Redesigning a nanobody against an N-acetyltransferase domain-containing protein

The target, an N-acetyltransferase domain-containing protein: MGRVTAPEPLCSSHQLAEFVSGEVVLDDWLKQRGLKNQALGAARTFVVCKTDTKQVAGFYSLATGSVNHVEATGSLRRNMPDPIPVIILARLAVDESCRGQGLGADLLHDAVLRCYRVSKNIGVRAIMVHALTEEAKGFYLHHGFKASQTQDRTLFLKLPQ

The starting nanobody, numbered sequentially along its chain: QLQLQESGPGLVKPSETLSLTCTVSGGSIKNGSYNWGWIRQPPGKGLEWIGHIFQGLVRIYNPSLENRVTISVDTSKNQFSLKLSSVTAADTAVYYCARAPADTIVIGEDEIDYRGQGTLVTVSS

The predicted pose of the binder on its target:
């Protein structure tokens, strides 16, 4: 039984006021800055809504960036250009009412597939993520991300060439 | 107490490279809980985000400037720097270095939790 809609780009018709993820900084960003950033094109936010509504139940945000080759370590550095082009998974959050149903993993899967499709058409080499908490770090590690050796709670996932 | 201080030449000739350094005291730029970057305010205009270091590692640049912007880090001196190449009179502005929360993709006025006093850079012959 589907409890949420398929991921779609954030737009003004989405209802954000009741969104509570347990991380106030993520809630406030979605409510106060999400649409502004979408309009600027600096970040792309994707949402899922509770079925048959526009009430947001979860979201993630993507942006592009680069890592200087000399600052990369381990597998992120090997066989990479300078600078190393990356996609940042800046935010991923699920409404508290929808937790425990695998929605976080589903959102991460959608984000990874979207990045993979992009990498087939432009030279993007990895997904980078920041984990706000140790619990979030564990979530990304469980899903195949690797911890940075130099930056606390920063993780990456190499994309296939 | 955290302090950010801009330094560099106040006058740059057209077509040359603008170069500024931000010295951070009372905190570490290696701290992955924050992003460190550059904003500017041209005369009579609002703040414009230039770029920053996301999570101590990833550079994110304003797309309108990205071909001309380089941000460097010297962790041994707790400094980060801006180079803006091929400047014109349109690059005349007050330049600020700034800190923002870790999840910040674009540093605007609402995202800045600390910034320097600012330094005026004039692009003129």
């Amino acid at each position: 039984m589907g409890r949420v809609t398929a991921p779609e780009p954030l737009c003004s018709s989405h209802q954000l006021a009741e969104f509570v993820s347990g991380e106030v900084v993520l809630d406030d960003w979605l409510k106060q800055r999400g649409l502004k950033n979408q309009a600027l094109g600096a970040a792309r936010t994707f949402v899922v809504c509770k079925t048959d509504t526009k009430q947001v139940a979860g979201f993630y945000s993507l942006a592009t960036g680069s890592v200087n080759h000399v600052e990369a370590t381990g597998s992120l550095r090997r066989n990479m250009p300078d600078p190393i082009p990356v996609i940042i998974l800046a935010r991923l959050a699920v409404d508290e009412s929808c937790r425990g149903q695998g929605l976080g993993a589903d959102l991460l899967h959608d984000a990874v597939l979207r990045c993979y499709r992009v990498s087939k058409n432009i030279g993007v080499r990895a997904i980078m993520v920041h984990a706000l908490t140790e619990e979030a770090k564990g979530f990304y590690l469980h899903h195949g991300f690797k911890a940075s050796q130099t930056q606390d709670r920063t993780l990456f996932l190499k994309l296939p060439q | 107490q955290l302090q950010l201080q801009e330094s560099g030449p106040g006058l740059v000739k057209p077509s040359e490279t603008l170069s500024l350094t931000c010295t951070v005291s009372g905190g570490s730029i290696k701290n992955g809980s924050y992003n460190w970057g550059w904003i500017r305010q041209p005369p009579g205009k609002g703040l414009e985000w230039i770029g920053h270091i996301f999570q101590g590692l990833v550079r994110i640049y304003n797309p309108s400037l990205e071909n001309r912007v380089t941000i460097s880090v010297d962790t041994s001196k707790n400094q980060f720097s801006l180079k803006l190449s091929s400047v014109t009179a349109a690059d005349t502005a007050v330049y600020y270095c700034a800190r923002a929360p870790a999840d910040t993709i674009v540093i605007g006025e609402d995202e800045i939790d600390y910034r320097g006093q600012g330094t005026l850079v004039t692009v003129s012959s």

All structures and binding changes here are computed from predicted interfaces rather than measured.

Problem: Does F54->Y in CDR2 disrupt the binder's association with the target?

Solution: No, predicted association improves, and this variant becomes the working design. Phenylalanine rests against the target's I88 and H130, while tyrosine keeps only I88. The change adds a hydroxyl to the ring, but the contacts don't explain the gain.

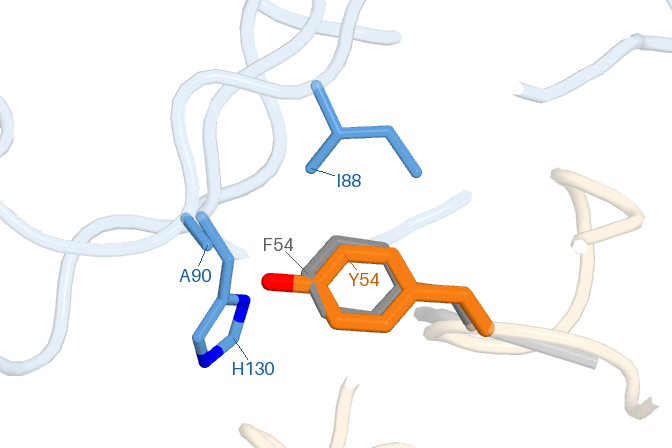
F54->Y, with the old side chain gray, the new one orange, and target residues I88, A90 and H130 blue. Only one of the repeated predictions is pictured each time, with dashes for its possible hydrogen bonds; some don't hold up in repeat predictions, and the text doesn't count them.

Problem: Is there any binding benefit from V58->A in CDR2 together with G108->E in CDR3?

Solution: Yes, a predicted benefit, and both changes carry forward. Alanine gives up valine's contacts with the target's G65, V67 and I88 but keeps M128. Nearby, binder Y54 gains target M128, and binder L57 gains target Q151 and F156. Where glycine had no steady partner, E108 forms a salt bridge with target K36 and a hydrogen bond to N37. Either change could be responsible.

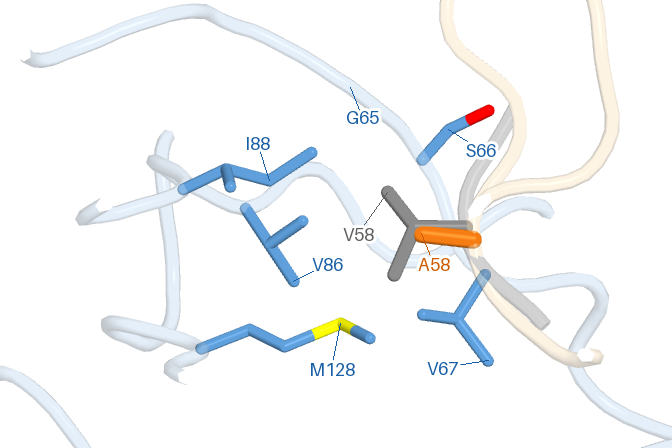
V58->A beside target residues G65, V67, I88 and M128.

Problem: Do Y54->K and D110->W make this nanobody a better binder?

Solution: No, a far worse one in the prediction. In the working design, Y54 lies against the target's hydrophobic I88 and M128, and D110 in CDR3 pairs with target R33. The variant cannot be placed reliably on the target, so its contacts are unknown. Putting a charge on a greasy patch and removing a salt bridge are both plausible costs.

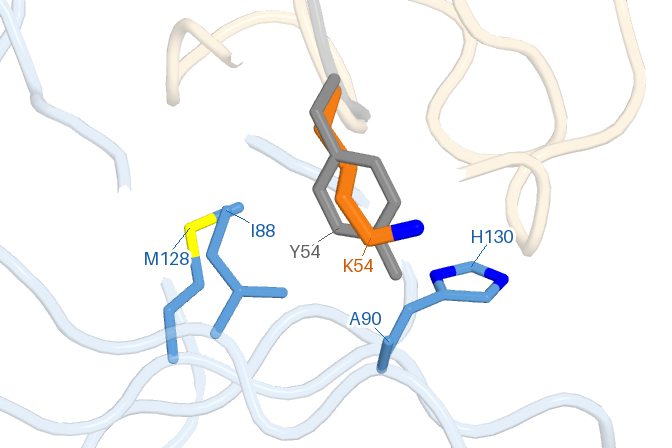
Y54->K with target residues I88, A90, M128 and H130.

Problem: Does combining R59->G with D110->E disrupt association?

Solution: Yes, modelled association weakens. Glycine keeps the backbone hydrogen bond to target S66 but loses arginine's salt bridge to E71. Meanwhile, E110 only grazes target R33, despite retaining the negative charge. New contacts elsewhere with the target's H130 and M128 apparently don't compensate, though the effects of the two changes can't be separated here.

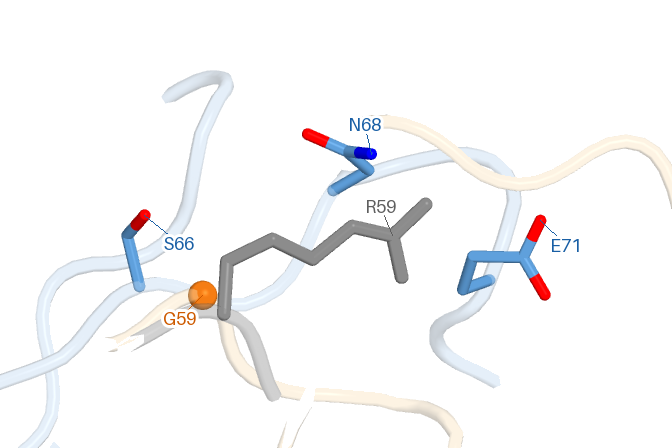
R59->G near target residues S66, N68 and E71.

Problem: Any binding benefit from Y54->W?

Solution: No predicted benefit and no harm, so tyrosine stays. Tryptophan keeps the target's I88 and M128 and adds V129 and H130. However, binder L57 loses target Q151 and F156, and binder A58 loses target M128. The larger ring seems to gain ground at its neighbours' expense.

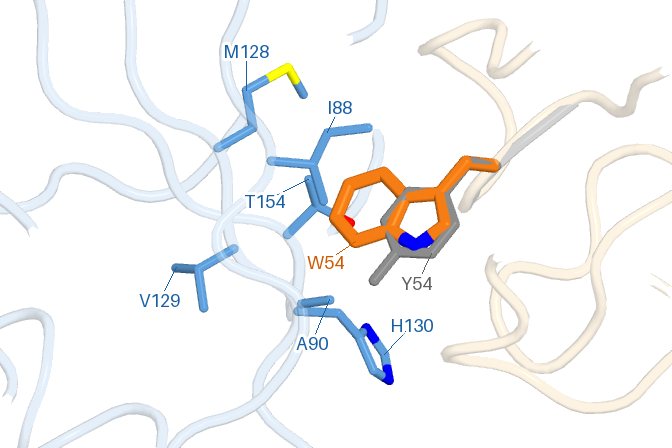
Y54->W among target residues I88, M128, V129 and H130.

Problem: Does G56->Y in CDR2 make for a better binder?

Solution: No, it is predicted to make a worse one. Glycine only brushes the target's Q151, whereas tyrosine leans against it. That added contact doesn't explain the decline, though the loop may need the backbone freedom that glycine allows.

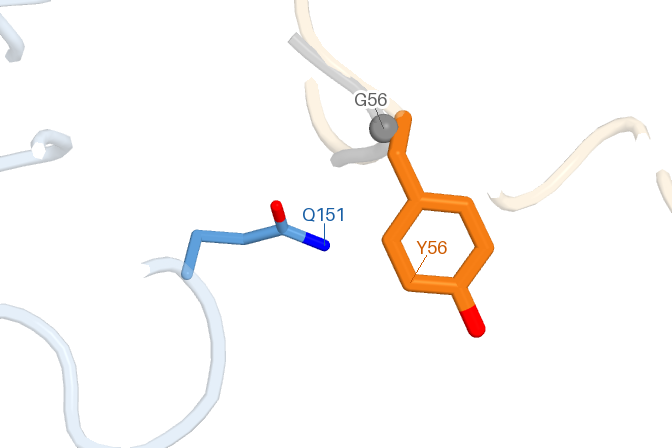
G56->Y next to target residue Q151.

Problem: Does L57->A in CDR2 disrupt association with the target?

Solution: Yes, computed association suffers. Leucine spans the target's V67, E71, Q151 and F156, but alanine reaches only Q151. A methyl group is probably too short to cover this partly hydrophobic surface.

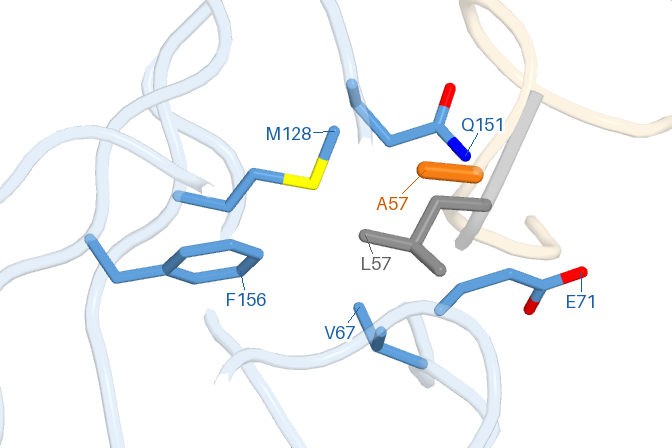
L57->A with target residues V67, E71, Q151 and F156.

Problem: Does binding gain anything from L57->N?

Solution: No, the change is a predicted liability. Asparagine is close to leucine in size, yet of leucine's target partners it keeps only V67. Taken with the alanine result, this suggests that the position needs hydrophobic character as well as reach.

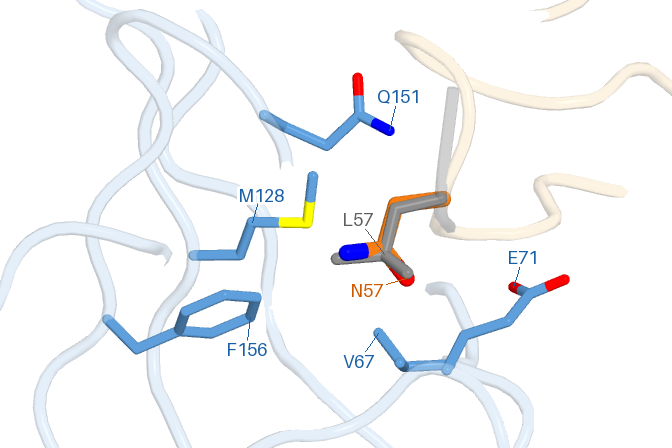
L57->N with target residues V67, E71, Q151 and F156.

Problem: Does D103->I in CDR3 improve the binder?

Solution: No, it is expected to bind less well. The backbone hydrogen bond to target R91 survives, but aspartate's salt bridge to that residue gives way to a contact with target V25. This modest hydrophobic contact may not repay the lost charge pairing.

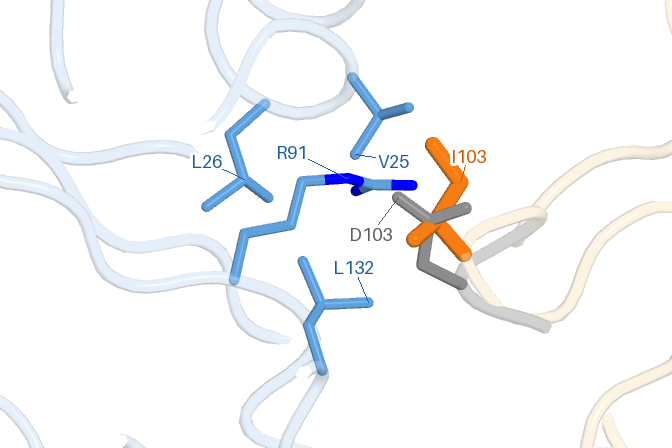
D103->I near target residues V25, L26, R91 and L132.

Problem: Is association disrupted by Y54->L?

Solution: Yes, and the predicted loss is large. Leucine keeps the target's I88 but loses M128. Binder Q55 also loses its hydrogen bond to target H130, and binder L57 and V106 part from target E71 and N37 respectively, although contacts appear with target Q151 and R91. Since phenylalanine, tyrosine and tryptophan all serve here, a flat aromatic ring may help organize the surrounding interface.

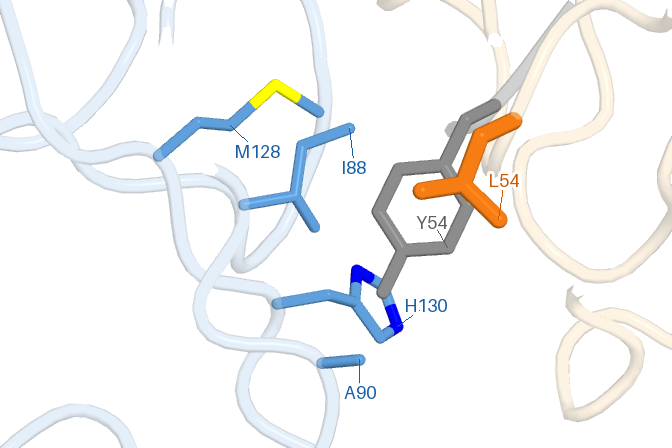
Y54->L beside target residues I88, M128 and H130.

Problem: Is there a binding benefit from A58->S?

Solution: None, and modelled binding declines. Serine touches the target's I88 instead of M128. Binder Y54 also loses target M128, binder L57 loses target F156, and binder I105 trades target A63 for A43. A polar hydroxyl may sit poorly in these hydrophobic surroundings.

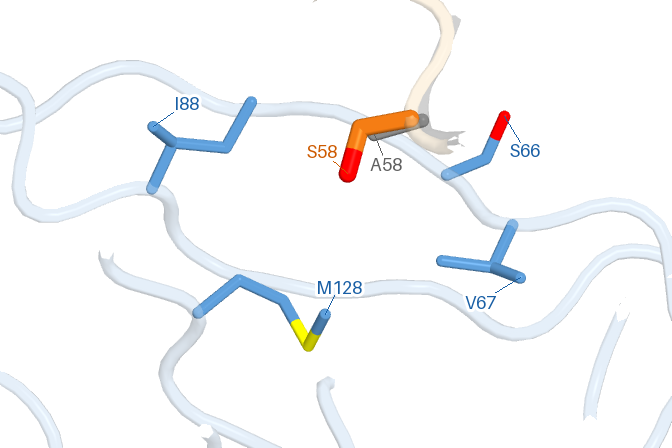
A58->S among target residues S66, V67, I88 and M128.

Problem: Does D103->W make this a better binder?

Solution: No, it is about the same in the prediction, so aspartate stays. Like isoleucine, tryptophan keeps the backbone hydrogen bond to target R91 without the salt bridge, but it reaches the target's W29 and L132 as well as V25. Neighbouring binder residues A102 and I105 gain contacts, while L57 loses target Q151. The broader hydrophobic coverage may offset the missing charge where isoleucine's cannot.

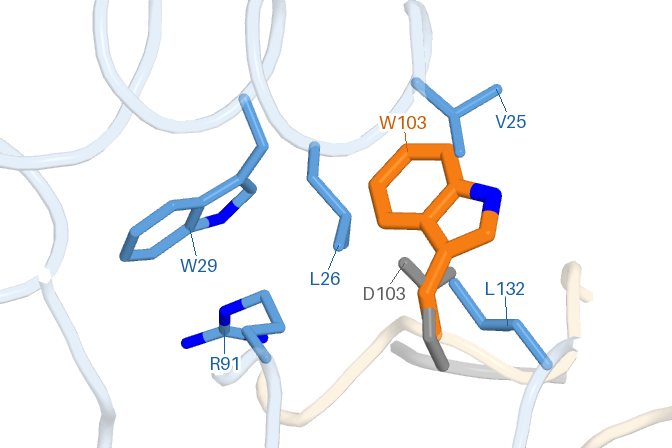
D103->W with target residues V25, W29, R91 and L132.

Problem: Does I105->L in CDR3 disrupt association?

Solution: No, predicted association strengthens, and the change joins the working design. Isoleucine meets the target's A63 and A90, and leucine keeps these while adding A43, S61, I88 and R91. Branching farther from the backbone apparently lets the same volume fit these strands better. Binder Y54, V106 and E108 also gain target H130, A42 and L40 respectively, even as binder D103 loses its salt bridge.

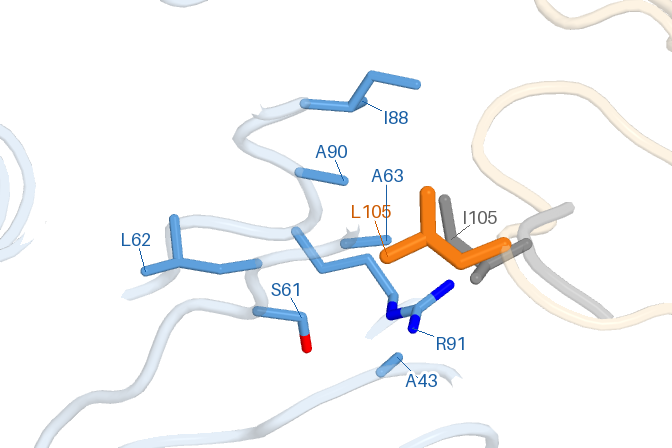
I105->L among target residues A43, S61, A63, I88, A90 and R91.

Problem: Any binding benefit from A58->V, which restores the starting residue?

Solution: None, as computed binding worsens. Valine contacts the target's G65, S66 and I88 in place of M128, while binder Y54 loses target M128 and H130, and binder L57 loses target F156. This isolates an advantage for alanine in the working design, probably because it leaves its neighbours room to settle.

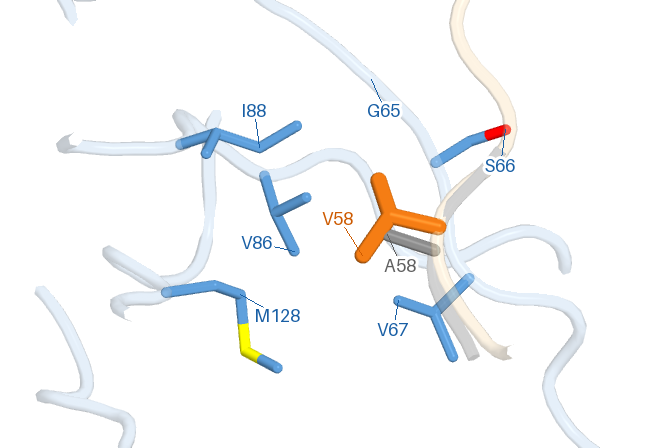
A58->V beside target residues G65, S66, I88 and M128.

Problem: Does R59->G on its own make a better binder?

Solution: No, a worse one is predicted. The backbone hydrogen bond to target S66 again persists while the salt bridge to E71 disappears, and binder E108 slips away from target L40. With binder D110 unchanged, the result suggests that arginine's side chain matters in itself, likely through its charge.

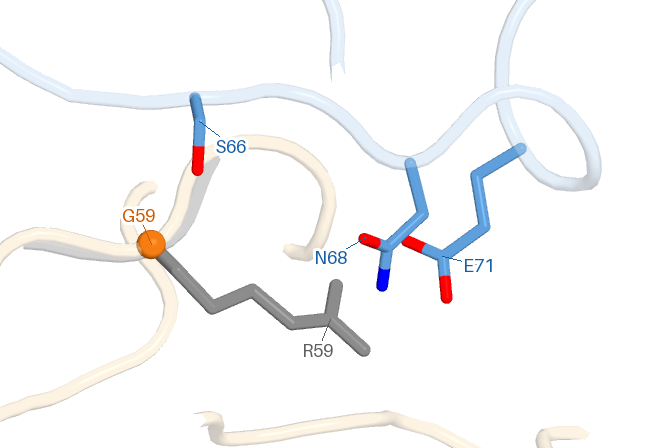
R59->G with target residues S66, N68 and E71.

The best design overall carries F54->Y, V58->A, I105->L and G108->E. Its interface is modelled with confidence, and it is predicted to bind far better than the starting nanobody.

Its sequence: QLQLQESGPGLVKPSETLSLTCTVSGGSIKNGSYNWGWIRQPPGKGLEWIGHIYQGLARIYNPSLENRVTISVDTSKNQFSLKLSSVTAADTAVYYCARAPADTLVIEEDEIDYRGQGTLVTVSS

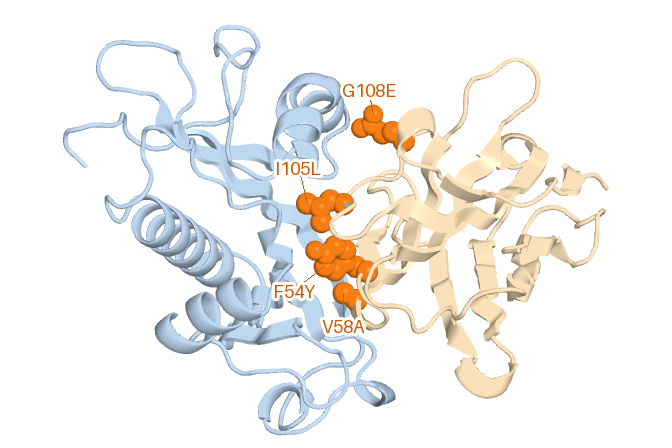
The final complex, with the target pale blue, the binder pale orange, and side chains that differ from the start as orange spheres.

So what does this target want from a binder? In CDR2, the predictions favor an aromatic ring at position 54, with tyrosine and tryptophan about equal, against the target's I88, M128 and H130. They favor glycine at 56, leucine at 57 to reach target V67 and F156, and a small, nonpolar alanine at 58. Arginine at 59 supplies a positive charge for target E71.

In CDR3, they favor leucine at 105 over the target's A63, I88 and A90. Position 103 holds target R91 through its backbone and accepts aspartate or tryptophan. Glutamate at 108 complements target K36 and N37, although its contribution is never tested alone.

The predictions argue against removing the ring at 54, putting tyrosine at 56, making 57 short or polar, adding bulk or polarity at 58, stripping the side chain from 59, and placing isoleucine at 103. Extra contacts at one position are not enough, so judge each side chain also by what it lets its neighbours do.